# Side-chain changes in a minibinder against a DUF4249 family protein

The target, a DUF4249 family protein from Bacteroidota: MKKIFLLLLLPLIVATTCEEDHLNSGFETEFIIQNDSSIDLILLQEGGFQTTIENGTSFLLASDLNQETNSINPSETFAFNVINLYKTENDNFILAYKQEPINDDLWTFDEPVTNRYNYTLIITDDLLN

The starting minibinder, 79 residues long: SIEDVETVEDLLEEIRRIFRRYGFTDFYIVEVEENGYRFHLGNLVIAFTADDSRDGPPEIYRRVLRRIERLLEERARQQ

Folding the sequences together gives this model.
Amino acid sequence: MKKIFLLLLLPLIVATTCEEDHLNSGFETEFIIQNDSSIDLILLQEGGFQTTIENGTSFLLASDLNQETNSINPSETFAFNVINLYKTENDNFILAYKQEPINDDLWTFDEPVTNRYNYTLIITDDLLN
Amino acid sequence: SIEDVETVEDLLEEIRRIFRRYGFTDFYIVEVEENGYRFHLGNLVIAFTADDSRDGPPEIYRRVLRRIERLLEERARQQ
């Protein structure tokens, strides 16, 4: 009597999803802070945002979507021009690390996949005040 | 829509639409020298140089929009 299964439109949906991944052409540089120190570090950003970078973790500081070059150096991006990392002592933020001016030689460069680039700033205990 | 973007003003308006769609209302945009832009969305910073109409077709703006949208989707999944 009933045959209602003909409303299966799901196969058509699968066929339309195969074209999305090649739209990733272009260049992207990510800037990462890797906290290899023994303490949590506080990043204070514009707009009053406060980010805790827990010890043993990394944080994506910024992405630069560049149309002119393959990658962009930390000293050249518009995303930031100084790095200030704080520690908490007795409920106060104390400056623990500062990079001003930005020094490209202090960052580790990588190309994890084609046309995607990473600069990682690795913070160890010997860099902290 | 993304296909209708032809100028930097169109790009900025489309970015605002995308951010509102994801429920982000505390973002702001800073224009930097030489057509540079910096977006602030909470603790996320996205920088790019906008290409004006003088340098060719608006396809570059659409690529930037798609990349921004993917970054927002990735961030939303991690929340």

The site centres on the target strand running from F59 to N66. The binder's third strand pairs with it through backbone hydrogen bonds from V45 and A47 to target S63 and L65. The binder's first two strands meet target E46, F78 and A79, while its second helix reaches target G26, E28 and L65. All structures and binding outcomes here are predictions, with no measurements behind them. Each variant is ranked against the working design, meaning the best sequence so far.

Design 1. The L44→W variant is set against the starting design, and its predicted binding is about the same. On the third strand, leucine only grazes target L60, whereas tryptophan rests against L60, A62 and S63 and hydrogen-bonds to S63. Binder R38 loses its salt bridge to target E46, however, so gains and losses may cancel. Leucine stays.

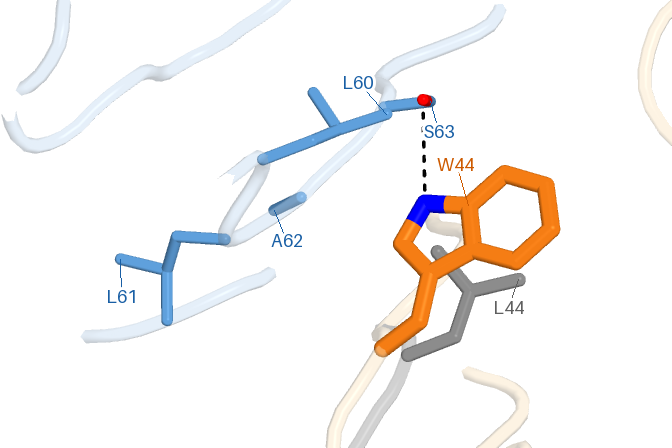
L44→W beside target L60, L61, A62 and S63, with the old side chain gray, the new one orange and target residues blue. Only one of the repeated predictions is pictured each time, with dashes for its possible hydrogen bonds; a bond that most other predictions lack is treated as absent in the text.

Design 2. Next to the working design, the I60→Y variant is predicted to bind better. Isoleucine, on the second helix, scarcely reaches target Q67. Tyrosine lies against target N66 and Q67 and hydrogen-bonds to the L65 backbone, suggesting that a long ring with a polar tip suits this spot. The binder also shifts, bringing its E33 onto target F78 and its R54 into a salt bridge with target E68. The mutation is kept.

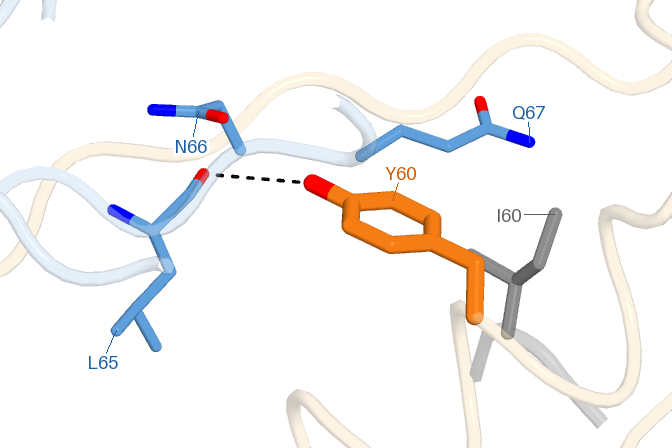
I60→Y with target L65, N66 and Q67.

Design 3. If the binder acquires I46→V, the complex is expected to be more stable. This third-strand residue loses a methyl group, and its packing against target L65 gives way to light contact with S63 and L65. The contacts do not explain the gain. Valine is carried forward.

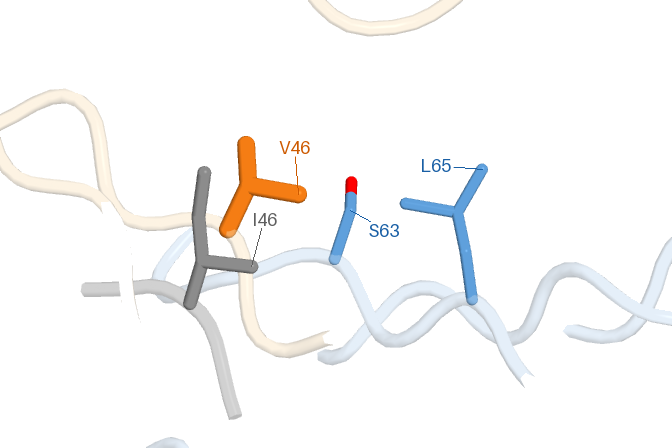
I46→V with target S63 and L65.

Design 4. From what the model says, R63→W likely enhances binding. Arginine on the second helix touches target H22 and F27, while tryptophan covers the target stretch from S25 to E28 and reaches L65. Its broad, rigid ring probably fits this surface better than a flexible charged chain does. W63 joins the working design.

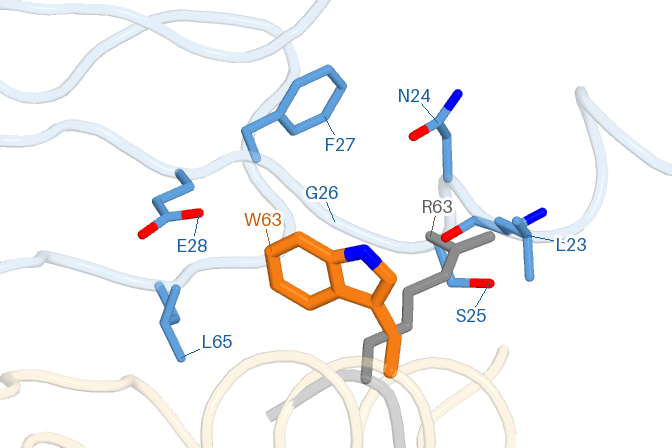
R63→W with target L23 through E28 and L65.

Design 5. Once G42→F/A47→K/Y60→S is introduced, the predicted interaction weakens sharply. Beforehand, the binder's loop residue G42 brushes target F49, A47 nestles against target D64, F78 and A79, and Y60 bonds to the target backbone. The variant cannot be placed reliably, so its contacts are unknown. Crowding by lysine and loss of the tyrosine ring are plausible causes, but no mutation can be singled out. None is kept.

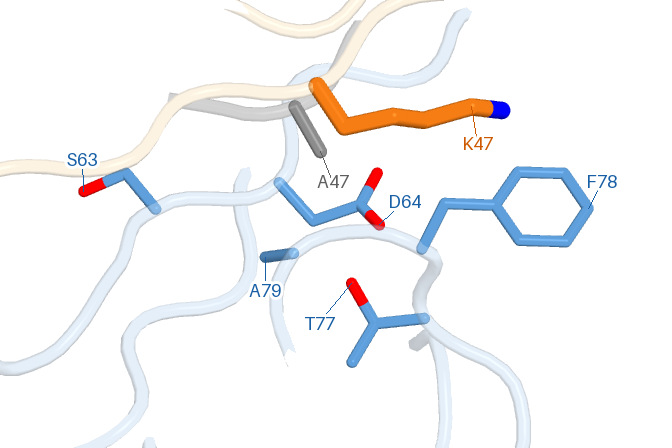
A47→K with target S63, D64, T77, F78 and A79.

Design 6. Set against the working design, R38→L/Y60→H/I68→W has far inferior computed binding. Leucine on the second strand touches target F78 and A79 but cannot replace arginine's hydrogen bond to the F78 backbone. Histidine still meets target N66 and Q67, but bonds to the backbone of S25 instead of L65. Tryptophan on the second helix finds no lasting contact. Binder T49 also loses its backbone pairing with target L65, and binder R54 its salt bridge. These losses may add up, and the set is dropped.

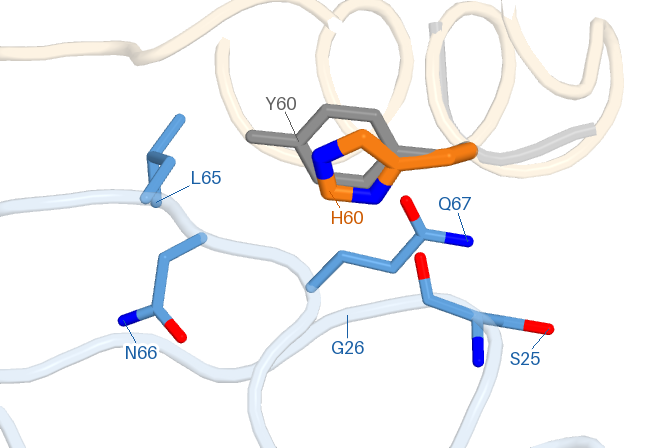
Y60→H with target S25, G26, L65, N66 and Q67.

Design 7. Compared with the working design, V45→I/R54→D/V64→I is predicted to bind much worse. Binder I45 keeps valine's contacts, and I64 on the second helix sits more firmly against target L65. In a binder loop, aspartate at 54 gives up the salt bridge to target E68. That charge reversal near an acidic residue is a reasonable suspect, although it is not tested alone. The working design stands.

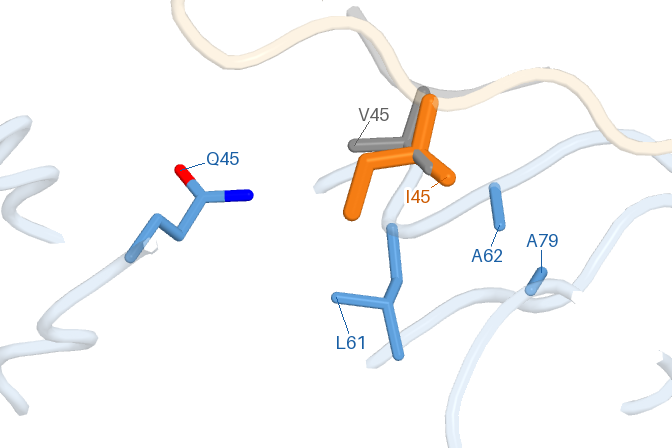
V45→I with target Q45, L61, A62 and A79.

Design 8. Assuming the binder takes on E33→D/Y37→Q/Y60→L, the modelled complex is far less stable. In the working design, strand residue E33 rests on target F78 and Y37 just reaches it. No trustworthy arrangement emerges for the variant. Leucine at 60 lacks tyrosine's hydrogen-bonding hydroxyl, which may contribute, but its effect cannot be separated from the others. All three are discarded.

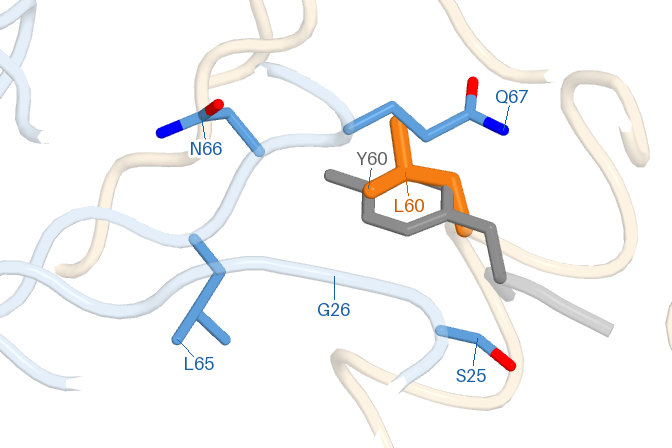
Y60→L, laid onto the working design's pose, with target S25, G26, L65, N66 and Q67.

Design 9. According to the model, A47→G/Y60→Q/R67→A likely diminishes binding. Glycine preserves the strand pairing but has no side chain to set against target D64, F78 and A79. Glutamine only skims target Q67. Alanine at 67, on the second helix, still touches target L65 but forfeits the salt bridges to E28 and E30. The binder shifts, and since every mutated position loses something, the cause may be shared. These mutations are left behind.

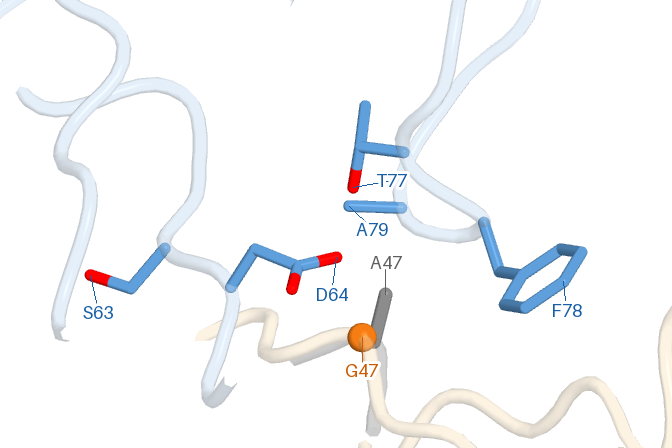
A47→G with target S63, D64, T77, F78 and A79.

Design 10. With I68→Q in place, the predicted interaction persists essentially unaltered. Isoleucine makes only glancing contact with target L65, and glutamine makes none consistently. This helix position seems to contribute little to the interface, and isoleucine remains.

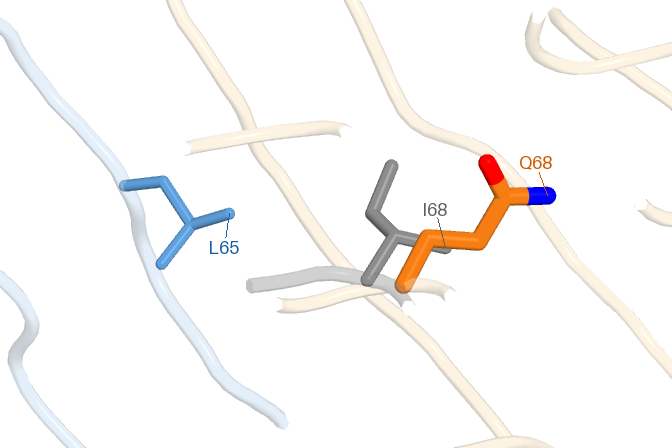
I68→Q with target L65.

Design 11. The F19→A/G36→V/L41→A variant is weighed against the working design, and its predicted binding is superior. Valine on the second strand gives target F78 a nonpolar surface where glycine offers almost nothing. Binder positions 19 (first helix) and 41 (second strand) have no stable target contact before or after. Elsewhere, binder T49 and R75 gain packing against target N66 and F59 respectively, while binder A47 loses some. Valine offers the most direct explanation, but the alanines could alter how the binder settles. All three are carried forward.

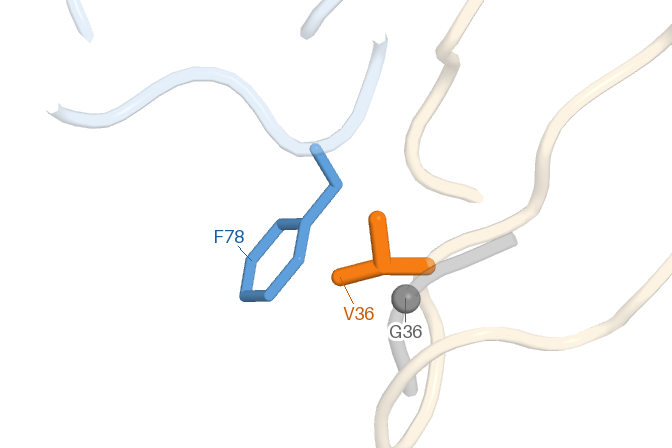
G36→V with target F78.

Design 12. Next to the working design, E59→R is expected to bind about equally well. Glutamate on the second helix has no regular target partner, and arginine merely brushes target S25. Charge probably matters little at this fringe of the site. Glutamate is retained.

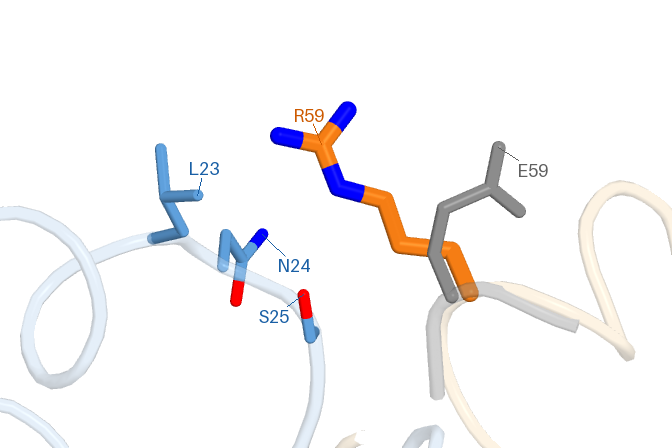
E59→R with target L23, N24 and S25.

Design 13. If the binder acquires A47→F, the complex is predicted to be less stable. Phenylalanine keeps the strand pairing and touches target D64 and F78 as well as A79. However, binder V32 loses target F78, and binder R38 loses both its hydrogen bond to F78 and its contact with A79. The large ring appears to gain contacts at its neighbours' expense. Alanine stays.

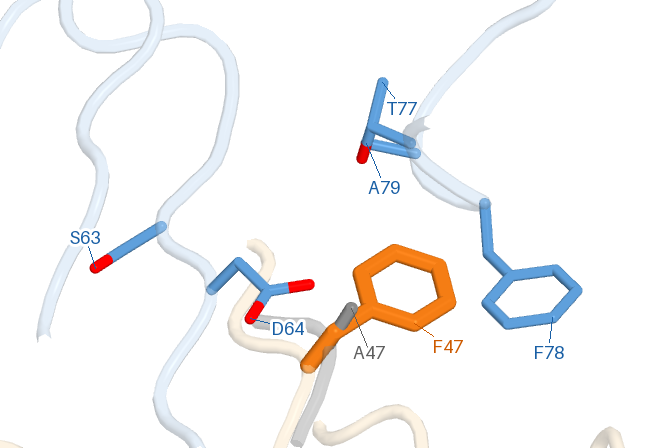
A47→F with target S63, D64, T77, F78 and A79.

Design 14. From what the model says, R75→I likely has little effect on binding. Arginine, late in the second helix, lies against target F59 and hydrogen-bonds to the L60 backbone, while isoleucine does neither. Those contacts apparently add little, perhaps because holding a flexible side chain still has its own cost. The mutation is not adopted.

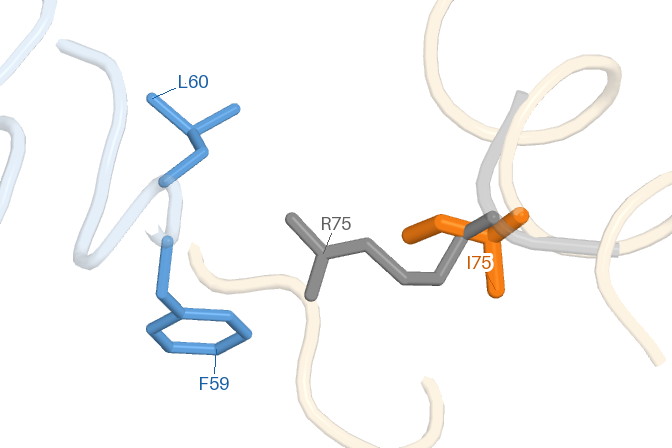
R75→I with target F59 and L60.

Design 15. Once A47→S is introduced, the computed interaction stays much as it is. Serine keeps alanine's backbone bonds to target S63 and L65 and its contact with A79. Taken with the phenylalanine result, this suggests that small size matters more here than polarity. The working design keeps alanine.

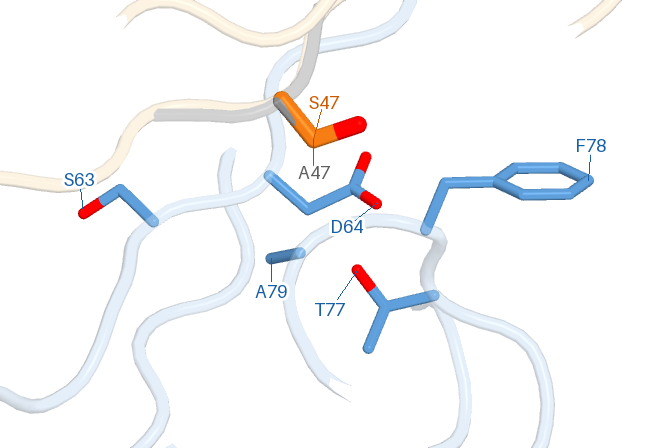
A47→S with target S63, D64, T77, F78 and A79.

Design 16. Set against the working design, V45→T shows practically indistinguishable predicted binding. Threonine has valine's branched shape, which probably explains why it preserves the packing against target A62 and A79 along with the backbone bond to S63. Binder R67 loses its salt bridge to target E30 without evident cost. Valine remains.

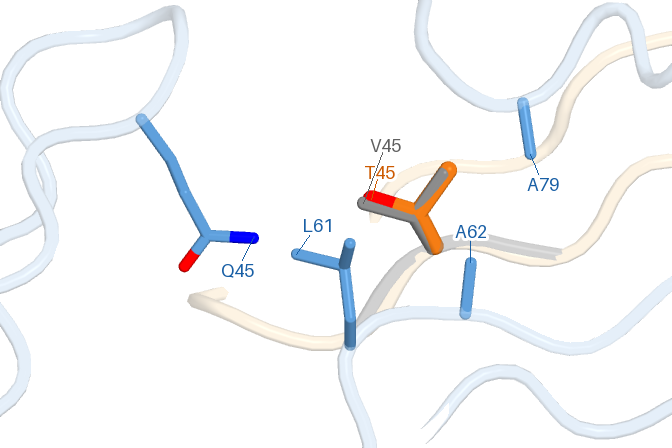
V45→T with target Q45, L61, A62 and A79.

The best of the series is design 11, which carries F19→A/G36→V/L41→A/I46→V/I60→Y/R63→W and is predicted to bind far better than the start.

Its sequence: SIEDVETVEDLLEEIRRIARRYGFTDFYIVEVEENVYRFHAGNLVVAFTADDSRDGPPEYYRWVLRRIERLLEERARQQ

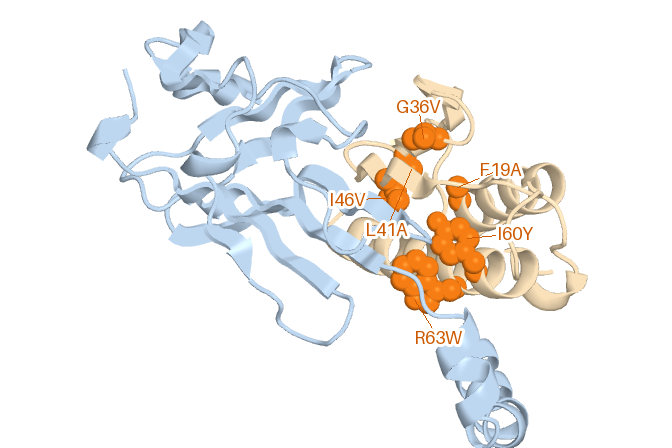
The whole final complex, with the target pale blue, the binder pale orange and side chains that differ from the start shown as orange spheres.

Against this target, the predictions favor a binder strand that pairs with target S63 and L65 through positions 45, 47 and 49. Compact side chains suit that strand: valine or threonine at 45, valine over isoleucine at 46, and alanine or serine at 47. Beside it, binder V32, E33, V36 and R38 gather around target F78. On the second helix, the predictions favor tyrosine at 60, reaching the target L65 backbone, and tryptophan at 63, covering target S25 to E28. Binder arginines at 38, 54 and 67 complement target E46, E68 and the E28 and E30 pair respectively.

The predictions disfavor bulk at binder position 47. They also caution against replacing Y60 or those arginines, although that evidence comes from combined mutations. Binder positions 44, 59, 68 and 75 tolerate the substitutions tried, with no predicted gain.